# Tuning a helical minibinder against FliW

The starting design is an 82-residue minibinder that rests two helices on the flagellar assembly factor FliW from Thalassospira. Helix 1 lies across a largely hydrophobic patch, while helix 3 and the N-terminal loop meet a neighbouring strand.

Target sequence: MILETNIMAESQPLDEQANSVELNTRFGQLTLDRSKAISMNAKMLGFSDSSHFGLIDIPGNAKLPYKLWQSYDNENVSFIVYPYMTGNEIVDFQEIQDAATHHGVAPEDVAAVFVVKIDKHEDGKLSLSVNLQAPIIIDTAKQTAWQHIFPHNKYPVDFAL

Starting design: MSLTLAQLILVFRSMIPFFSGSAVRKLRRVQRRYEAGELTEEEAAEEFEDILRKAMEELEKREREARRRERGGRRRRRRRRR

Computed backbone of the complex, before any changes:
């Protein structure tokens, strides 16, 4: 039988070169959509090799309000983040809006997340805290972000949730 | 302020690649005992936190020793000549 349909020619992905990224992170294997990558306008302090990030669900984390801020560029660069939510206002959102306005972000496109830290106390107890002093502010329409630093210790770097 | 068992498990997951095999086995045993109903949530959280704290202390110690070896490697070679 002649294979004139030649199905093998249809295996060539002409229009989807690496549309997804496969990462083996310490939180598990992730498949990230490149079209949803968020470009950092200013790089996170100490992570200059990572310029594209995603806001990703943590595998197996159904009950906690945390997500991952995951580098597309380096699978070993992952931050646990706490998203800002209306109704649980741990900062004055107007200040986040004001910062975003200075960066040309439309008010309806502003999102913010806070980096989560693990703290070890002198009594041997552990706690989780969030860095309110340096939110990652996201322009959801342009898919850009930067880590904004509020002036002079206005907010704690270790706010207990 | 005490972390919930769910929060402690999340911390553990974030640190697995850095912990010793012994620490990972102990923490997984606590999880299995909790899942089997052998521990209350409070008992599991307490035991989990204690083991996790000790594992983090060991990691900190190993990291300090590794940094000293990188800086003092030439000093260690000189001492071996004595």
């Amino acid at each position: 039988m002649i294979l004139e349909t030649n199905i093998m020619a249809e295996s060539q992905p002409l229009d989807e070169q690496a549309n997804s990224v496969e990462l083996n992170t310490r939180f598990g294997q992730l498949t990230l959509d490149r079209s949803k990558a968020i470009s950092m306008n200013a790089k996170m302090l100490g992570f200059s090799d990572s310029s594209h990030f995603g806001l990703i669900d943590i595998p197996g984390n159904a009950k906690l309000p945390y997500k991952l801020w995951q580098s597309y560029d380096n699978e070993n660069v992952s931050f646990i983040v706490y998203p800002y939510m209306t109704g649980n206002e741990i900062v004055d959102f107007q200040e986040i809006q004001d910062a975003a306005t200075h960066h040309g972000v439309a008010p309806e496109d502003v999102a913010a997340v806070f980096v989560v830290k693990i703290d070890k106390h002198e009594d041997g107890k552990l706690s989780l805290s969030v860095n309110l002093q340096a939110p990652i502010i996201i322009d959801t329409a342009k898919q850009t972000a930067w880590q904004h630093i509020f002036p002079h210790n206005k907010y704690p770097v270790d706010f207990a949730l | 302020m005490s972390l919930t068992l769910a929060q402690l498990i999340l911390v553990f997951r974030s640190m697995i690649p850095f912990f010793s095999g012994s620490a990972v086995r102990k923490l997984r045993r606590v999880q299995r005992r909790y899942e089997a109903g052998e521990l209350t949530e409070e008992e599991a959280a307490e035991e989990f936190e204690d083991i996790l704290r000790k594992a983090m202390e060991e990691l900190e110690k190993r990291e300090r020793e590794a940094r000293r070896r990188e800086r003092g490697g030439r000093r260690r070679r000189r001492r071996r000549r004595r």

All structures and outcomes here are computed, not measured, with each effect judged by comparing predicted interfaces. Mutations always refer to the binder.

## The N-terminal loop and the contact helices

The first candidate combines Leu3Val and Gln7Tyr. Leu3 lies against target Leu126, Ser127 and Leu128, while Gln7 touches target Leu64 and Leu128 and hydrogen-bonds to Tyr66. The pair ranks far worse than the start, with no reliable placement on the target. Valine may fall short of the strand, or tyrosine may crowd its neighbours.

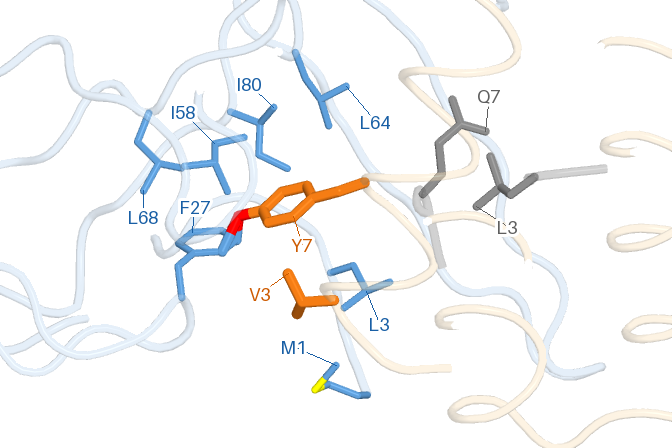
Gln7Tyr and Leu3Val near target Phe27, Ile58, Leu64 and Ile80, with old side chains gray, new ones orange and target residues blue. These views use one predicted model apiece and draw its polar contacts as dashes; a bond that most other predictions lack is treated as absent in the text.

Next come Ala6Lys, at a contact with target Leu64, and Arg53Leu, replacing a residue that hydrogen-bonds to the backbone of target Gly124. This candidate comes out behind, and its position is uncertain. Lysine may suit the hydrophobic contact poorly, but the two effects cannot be separated.

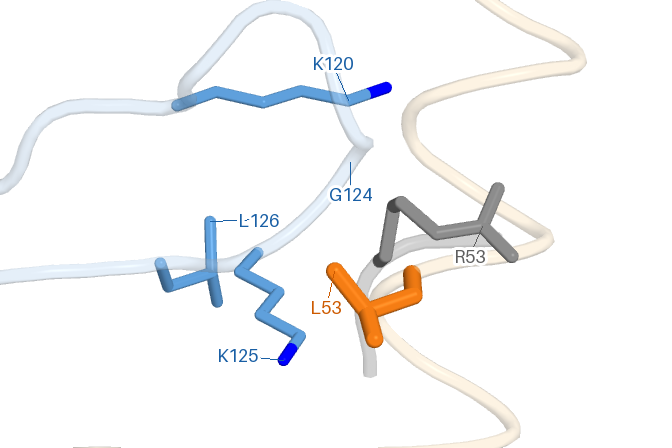
Arg53Leu with target Lys120, Gly124, Lys125 and Leu126.

Met56Ile and Glu57Asp both sit in helix 3, where Met56 rests on target Leu126 and Glu57 only grazes target Lys120. Together they rank better, giving the best design so far. Ile56 keeps the leucine contact and Asp57 forms a salt bridge with Lys120. The shorter acid plausibly places its charge better, though isoleucine may also contribute.

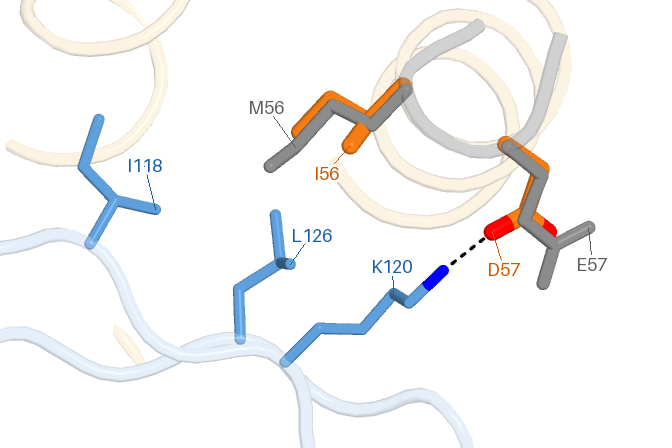
Met56Ile and Glu57Asp beside target Ile118, Lys120 and Leu126.

On that background, a candidate tries Leu8Trp, Leu10Tyr and Asp57Tyr. Leu8 brushes target Leu126, Asp57 holds the salt bridge, and Leu10 nestles among target Phe27, Ile58, Leu64, Tyr66 and Ile80. The prediction puts it far behind, without a dependable pose. Crowding around position 10 and removal of the acid are both plausible causes.

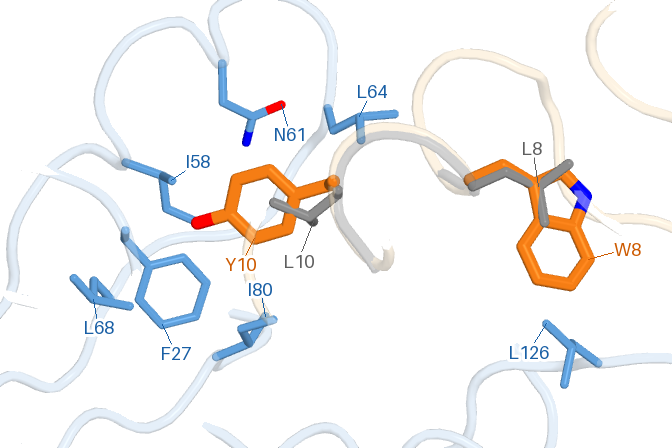
Leu10Tyr and Leu8Trp laid onto the earlier design's pose, near target Phe27, Ile58, Leu64, Ile80 and Leu126.

Met1Ile, Leu3Trp and Arg53Thr alter a marginal contact with target Leu126, the leucine lying along that strand, and the bond to target Gly124. The ranking is far worse and the docking unresolved. Tryptophan may be too bulky for Leu3's place, although it is not tested alone.

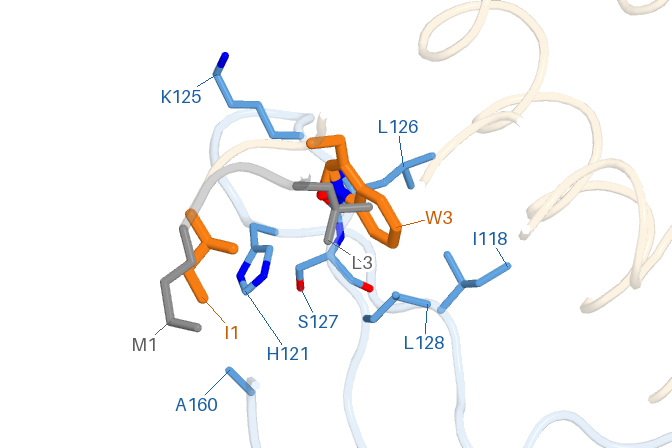
Leu3Trp and Met1Ile near target Lys125, Leu126, Ser127 and Leu128.

Gln7Asn, Arg13Asn and Arg53Gln each shorten a hydrogen-bonding residue. Gln7 bonds to target Tyr66, Arg13 to the backbone of target Phe27 and Pro59, and Arg53 to target Gly124. This set falls far behind, with no trustworthy arrangement. The replacements remain polar, but some may lack the necessary reach.

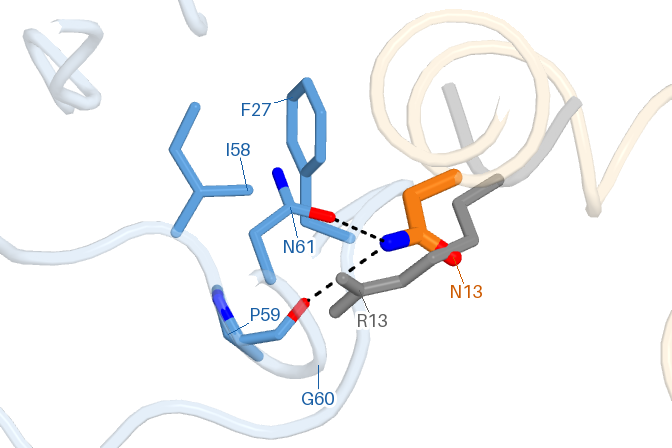
Arg13Asn beside target Phe27, Pro59, Gly60 and Asn61.

## Around target Phe27 and Leu126

Leu10Gln changes the leucine in the hydrophobic cluster, and Phe18Leu changes a light contact with target Arg26. The candidate ranks far worse and cannot be placed with confidence. Burying a polar amide among nonpolar side chains seems the likelier problem.

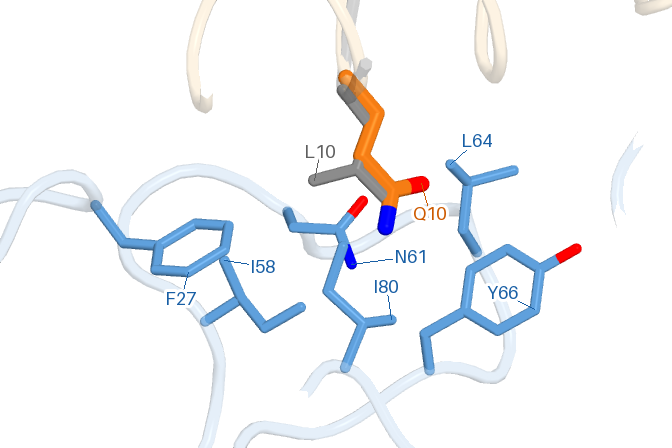
Leu10Gln laid onto the earlier design's pose, among target Phe27, Ile58, Leu64, Tyr66 and Ile80.

Ser14Asp is tried alone. Ser14 touches target Phe27 and makes a backbone hydrogen bond with target Arg26. Aspartate comes out far behind, leaving the pose in doubt. Despite the nearby arginine, a charge probably sits badly so close to Phe27 and the hydrophobic patch.

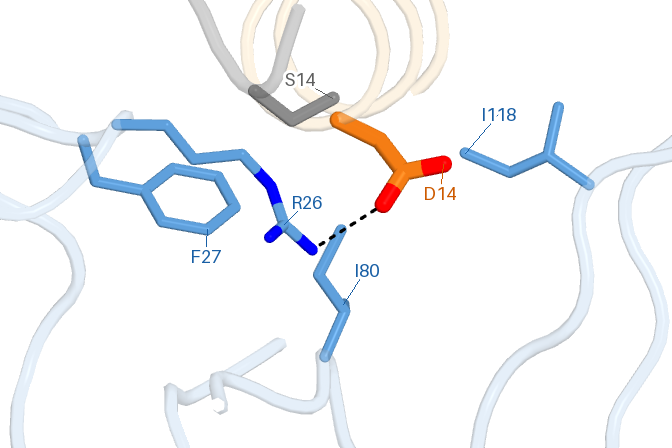
Ser14Asp with target Arg26, Phe27, Ile80 and Ile118.

Leu3Val returns by itself, again replacing the contact with target Leu126, Ser127 and Leu128. It ranks worse, and no convincing pose emerges. Valine is hydrophobic too, so leucine's length and shape appear to matter.

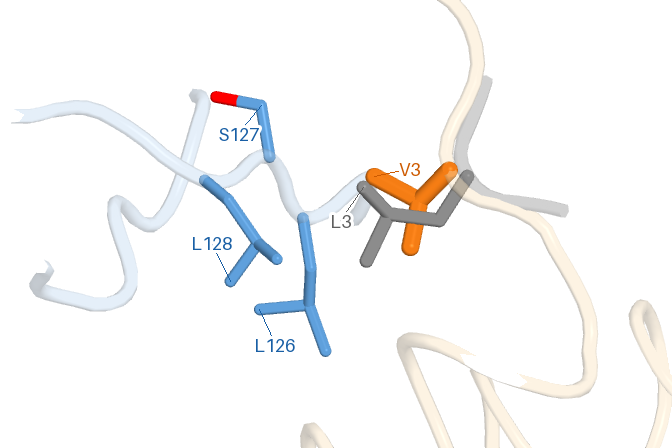
Leu3Val against target Leu126, Ser127 and Leu128.

Glu49Leu replaces a residue that leans on target Leu126 and hydrogen-bonds to its backbone. The change lands behind the best design so far, with an uncertain placement. Leucine's side chain cannot hydrogen-bond, which suggests this strand edge needs a polar partner.

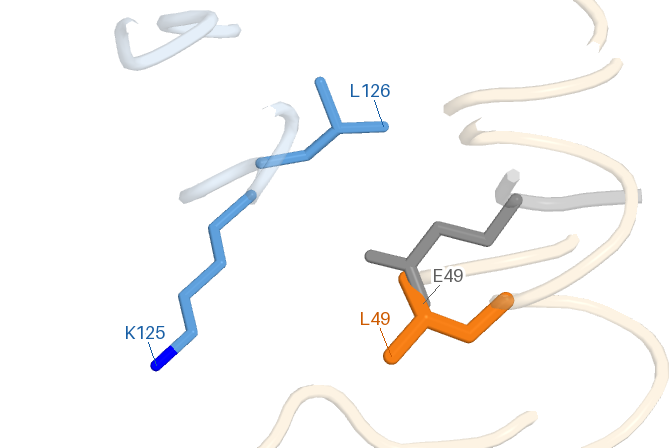
Glu49Leu beside target Lys125 and Leu126.

## Target Ile118 and the adjoining hairpin

Met15Tyr changes a helix 1 residue that scarcely reaches target Ile118. It comes out ahead in the prediction and is carried forward. Tyr15 now sits properly against the isoleucine, probably because a broad ring covers it better than a slender methionine.

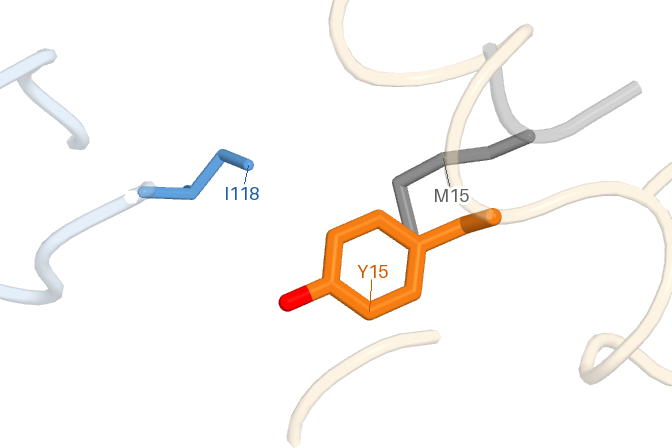
Met15Tyr next to target Ile118.

Met1Arg is paired with Arg53Ala. Met1 has no consistent contact at this stage, while Arg53 touches target Lys120 and bonds to the backbone of Gly124. The pair ranks better, and both mutations stay. Arg1 skims target Leu126, and Ala53 rests on target Gly124 and Leu126. Arg53's hydrogen bond is therefore dispensable here. A small residue may let the helix settle closer, though neither mutation is isolated.

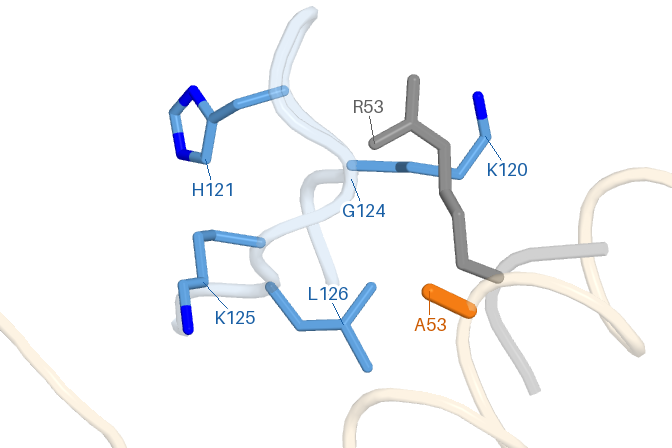
Arg53Ala near target Lys120, Gly124, Lys125 and Leu126.

Arg1Lys and Glu49Lys follow. Arg1 has only its faint contact, whereas Glu49 now adds a salt bridge with target Lys125 to its backbone bond with Leu126. The result ranks far worse. Lys1 behaves much like arginine, but Lys49 loses both polar interactions and merely brushes Leu126. Charge reversal beside a target lysine is the likely cause.

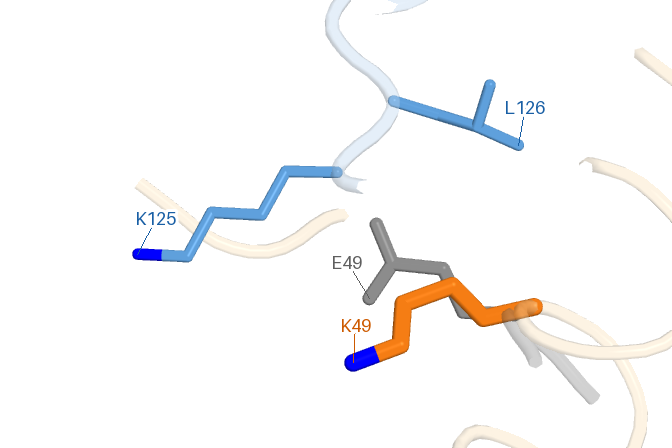
Glu49Lys with target Lys125 and Leu126.

## Along helix 1 and the far end of helix 3

Leu8Phe enlarges a residue in glancing contact with target Leu126. It comes out behind. Phe8 makes fuller contact with that leucine, but binder Ala53 loses its own. The ring may be competing with helix 3 for the same surface, so added contact need not help.

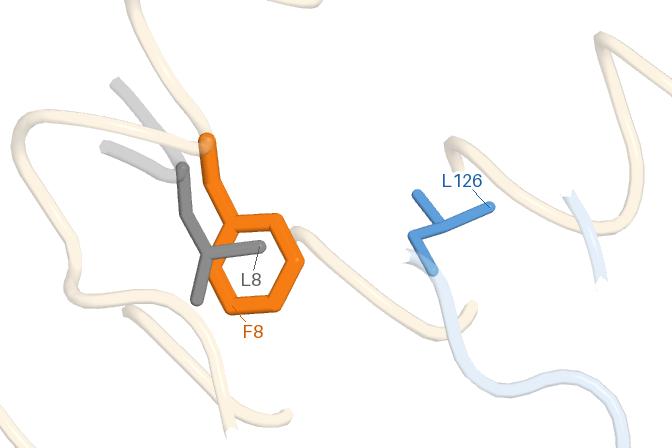
Leu8Phe beside target Leu126.

Another candidate combines Leu8Phe with Leu10Ala and Tyr15Asn, changing the residues that meet target Leu126, the Phe27 cluster and Ile118, respectively. It ranks far worse, with no settled binding mode. Shrinking positions 10 and 15 probably strips away hydrophobic coverage, on top of a mutation already disfavoured alone.

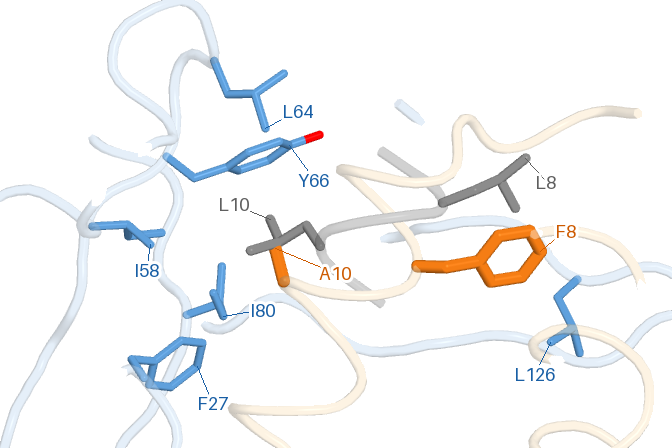
Leu10Ala and Leu8Phe near target Phe27, Ile58, Leu64, Tyr66, Ile80 and Leu126.

Ala6Met and Glu60Pro replace a contact with target Leu64 and a slight one with target Lys120. The prediction places this pair behind. Met6 reaches target Lys63 and Leu64, and Pro60 makes no lasting contact. The binder also shifts, and its Leu10 parts from Leu64. Methionine may push helix 1 aside, or proline may disturb helix 3.

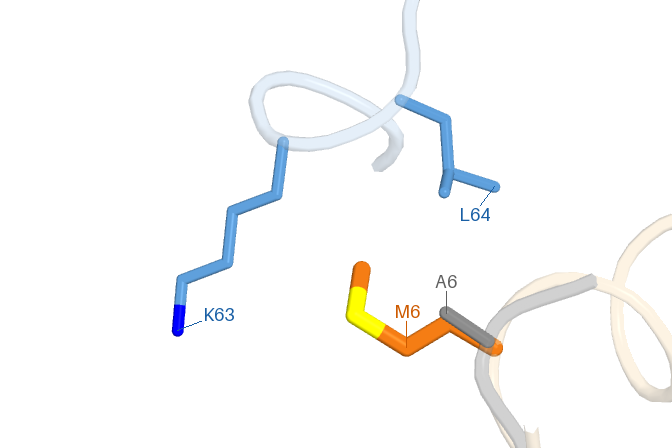
Ala6Met with target Lys63 and Leu64.

Gln7Glu, Ser14Tyr and Arg81Leu arrive together. Gln7 bonds to target Tyr66 and touches Leu64 and Leu128, Ser14 meets target Arg26 and Phe27, and Arg81 has no regular partner. This candidate ranks better and is kept. Glu7 preserves the Tyr66 bond and Leu128 contact, while Leu81 stays off the interface. Tyr14 spreads across target Arg26, Phe27, Ile80 and Ile118. That coverage may explain the gain, although it is not isolated. The gain comes despite binder Leu10 and Ala53 losing touch with target Leu64 and Leu126, respectively.

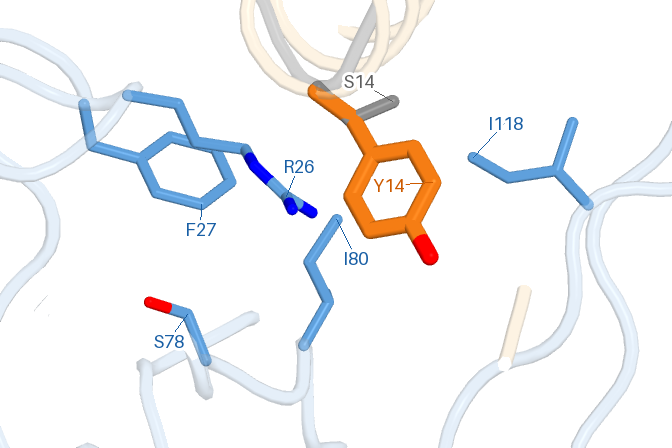
Ser14Tyr among target Arg26, Phe27, Ser78, Ile80 and Ile118.

## The interface as a whole

That last candidate is the best overall, ranking far better than the start with a confidently predicted interface. It carries Met1Arg, Gln7Glu, Ser14Tyr, Met15Tyr, Arg53Ala, Met56Ile, Glu57Asp and Arg81Leu.

Final design: RSLTLAELILVFRYYIPFFSGSAVRKLRRVQRRYEAGELTEEEAAEEFEDILAKAIDELEKREREARRRERGGRRRRRRRLR

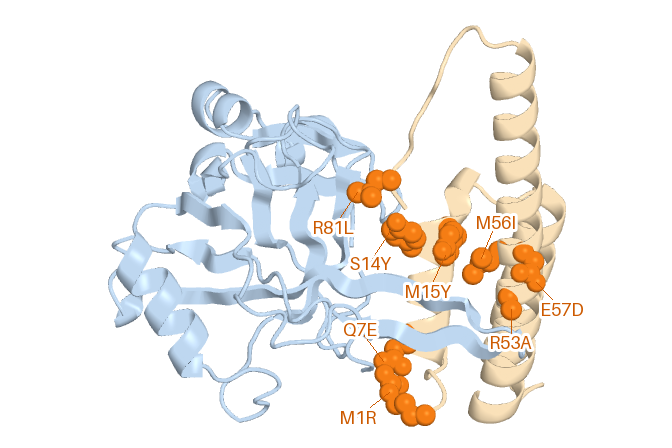
The final complex, with the target pale blue, the binder pale orange and side chains that differ from the start shown as orange spheres.

The predictions favour a binder that covers FliW's hydrophobic patch with well-fitted side chains. That means Leu3 along the target strand, Leu10 in the Phe27 cluster, and Val11, Tyr14 and Tyr15 over target Ile118. Of the tyrosines, only Tyr15 is tested alone. Binder Glu7 and Arg13 provide polar side chains long enough to reach target Tyr66 and the loop backbones.

On helix 3, the favoured design has acids at 49 and 57 facing target Lys125 and Lys120, a small residue at 53, and hydrophobic Leu52 and Ile56 against target Leu126.

The predictions argue against valine at 3, phenylalanine at 8, aspartate at 14 and losing the acid at 49. With less certainty, because other mutations came along, they also discourage replacing Leu10, enlarging Ala6, shortening Arg13 or putting proline at 60.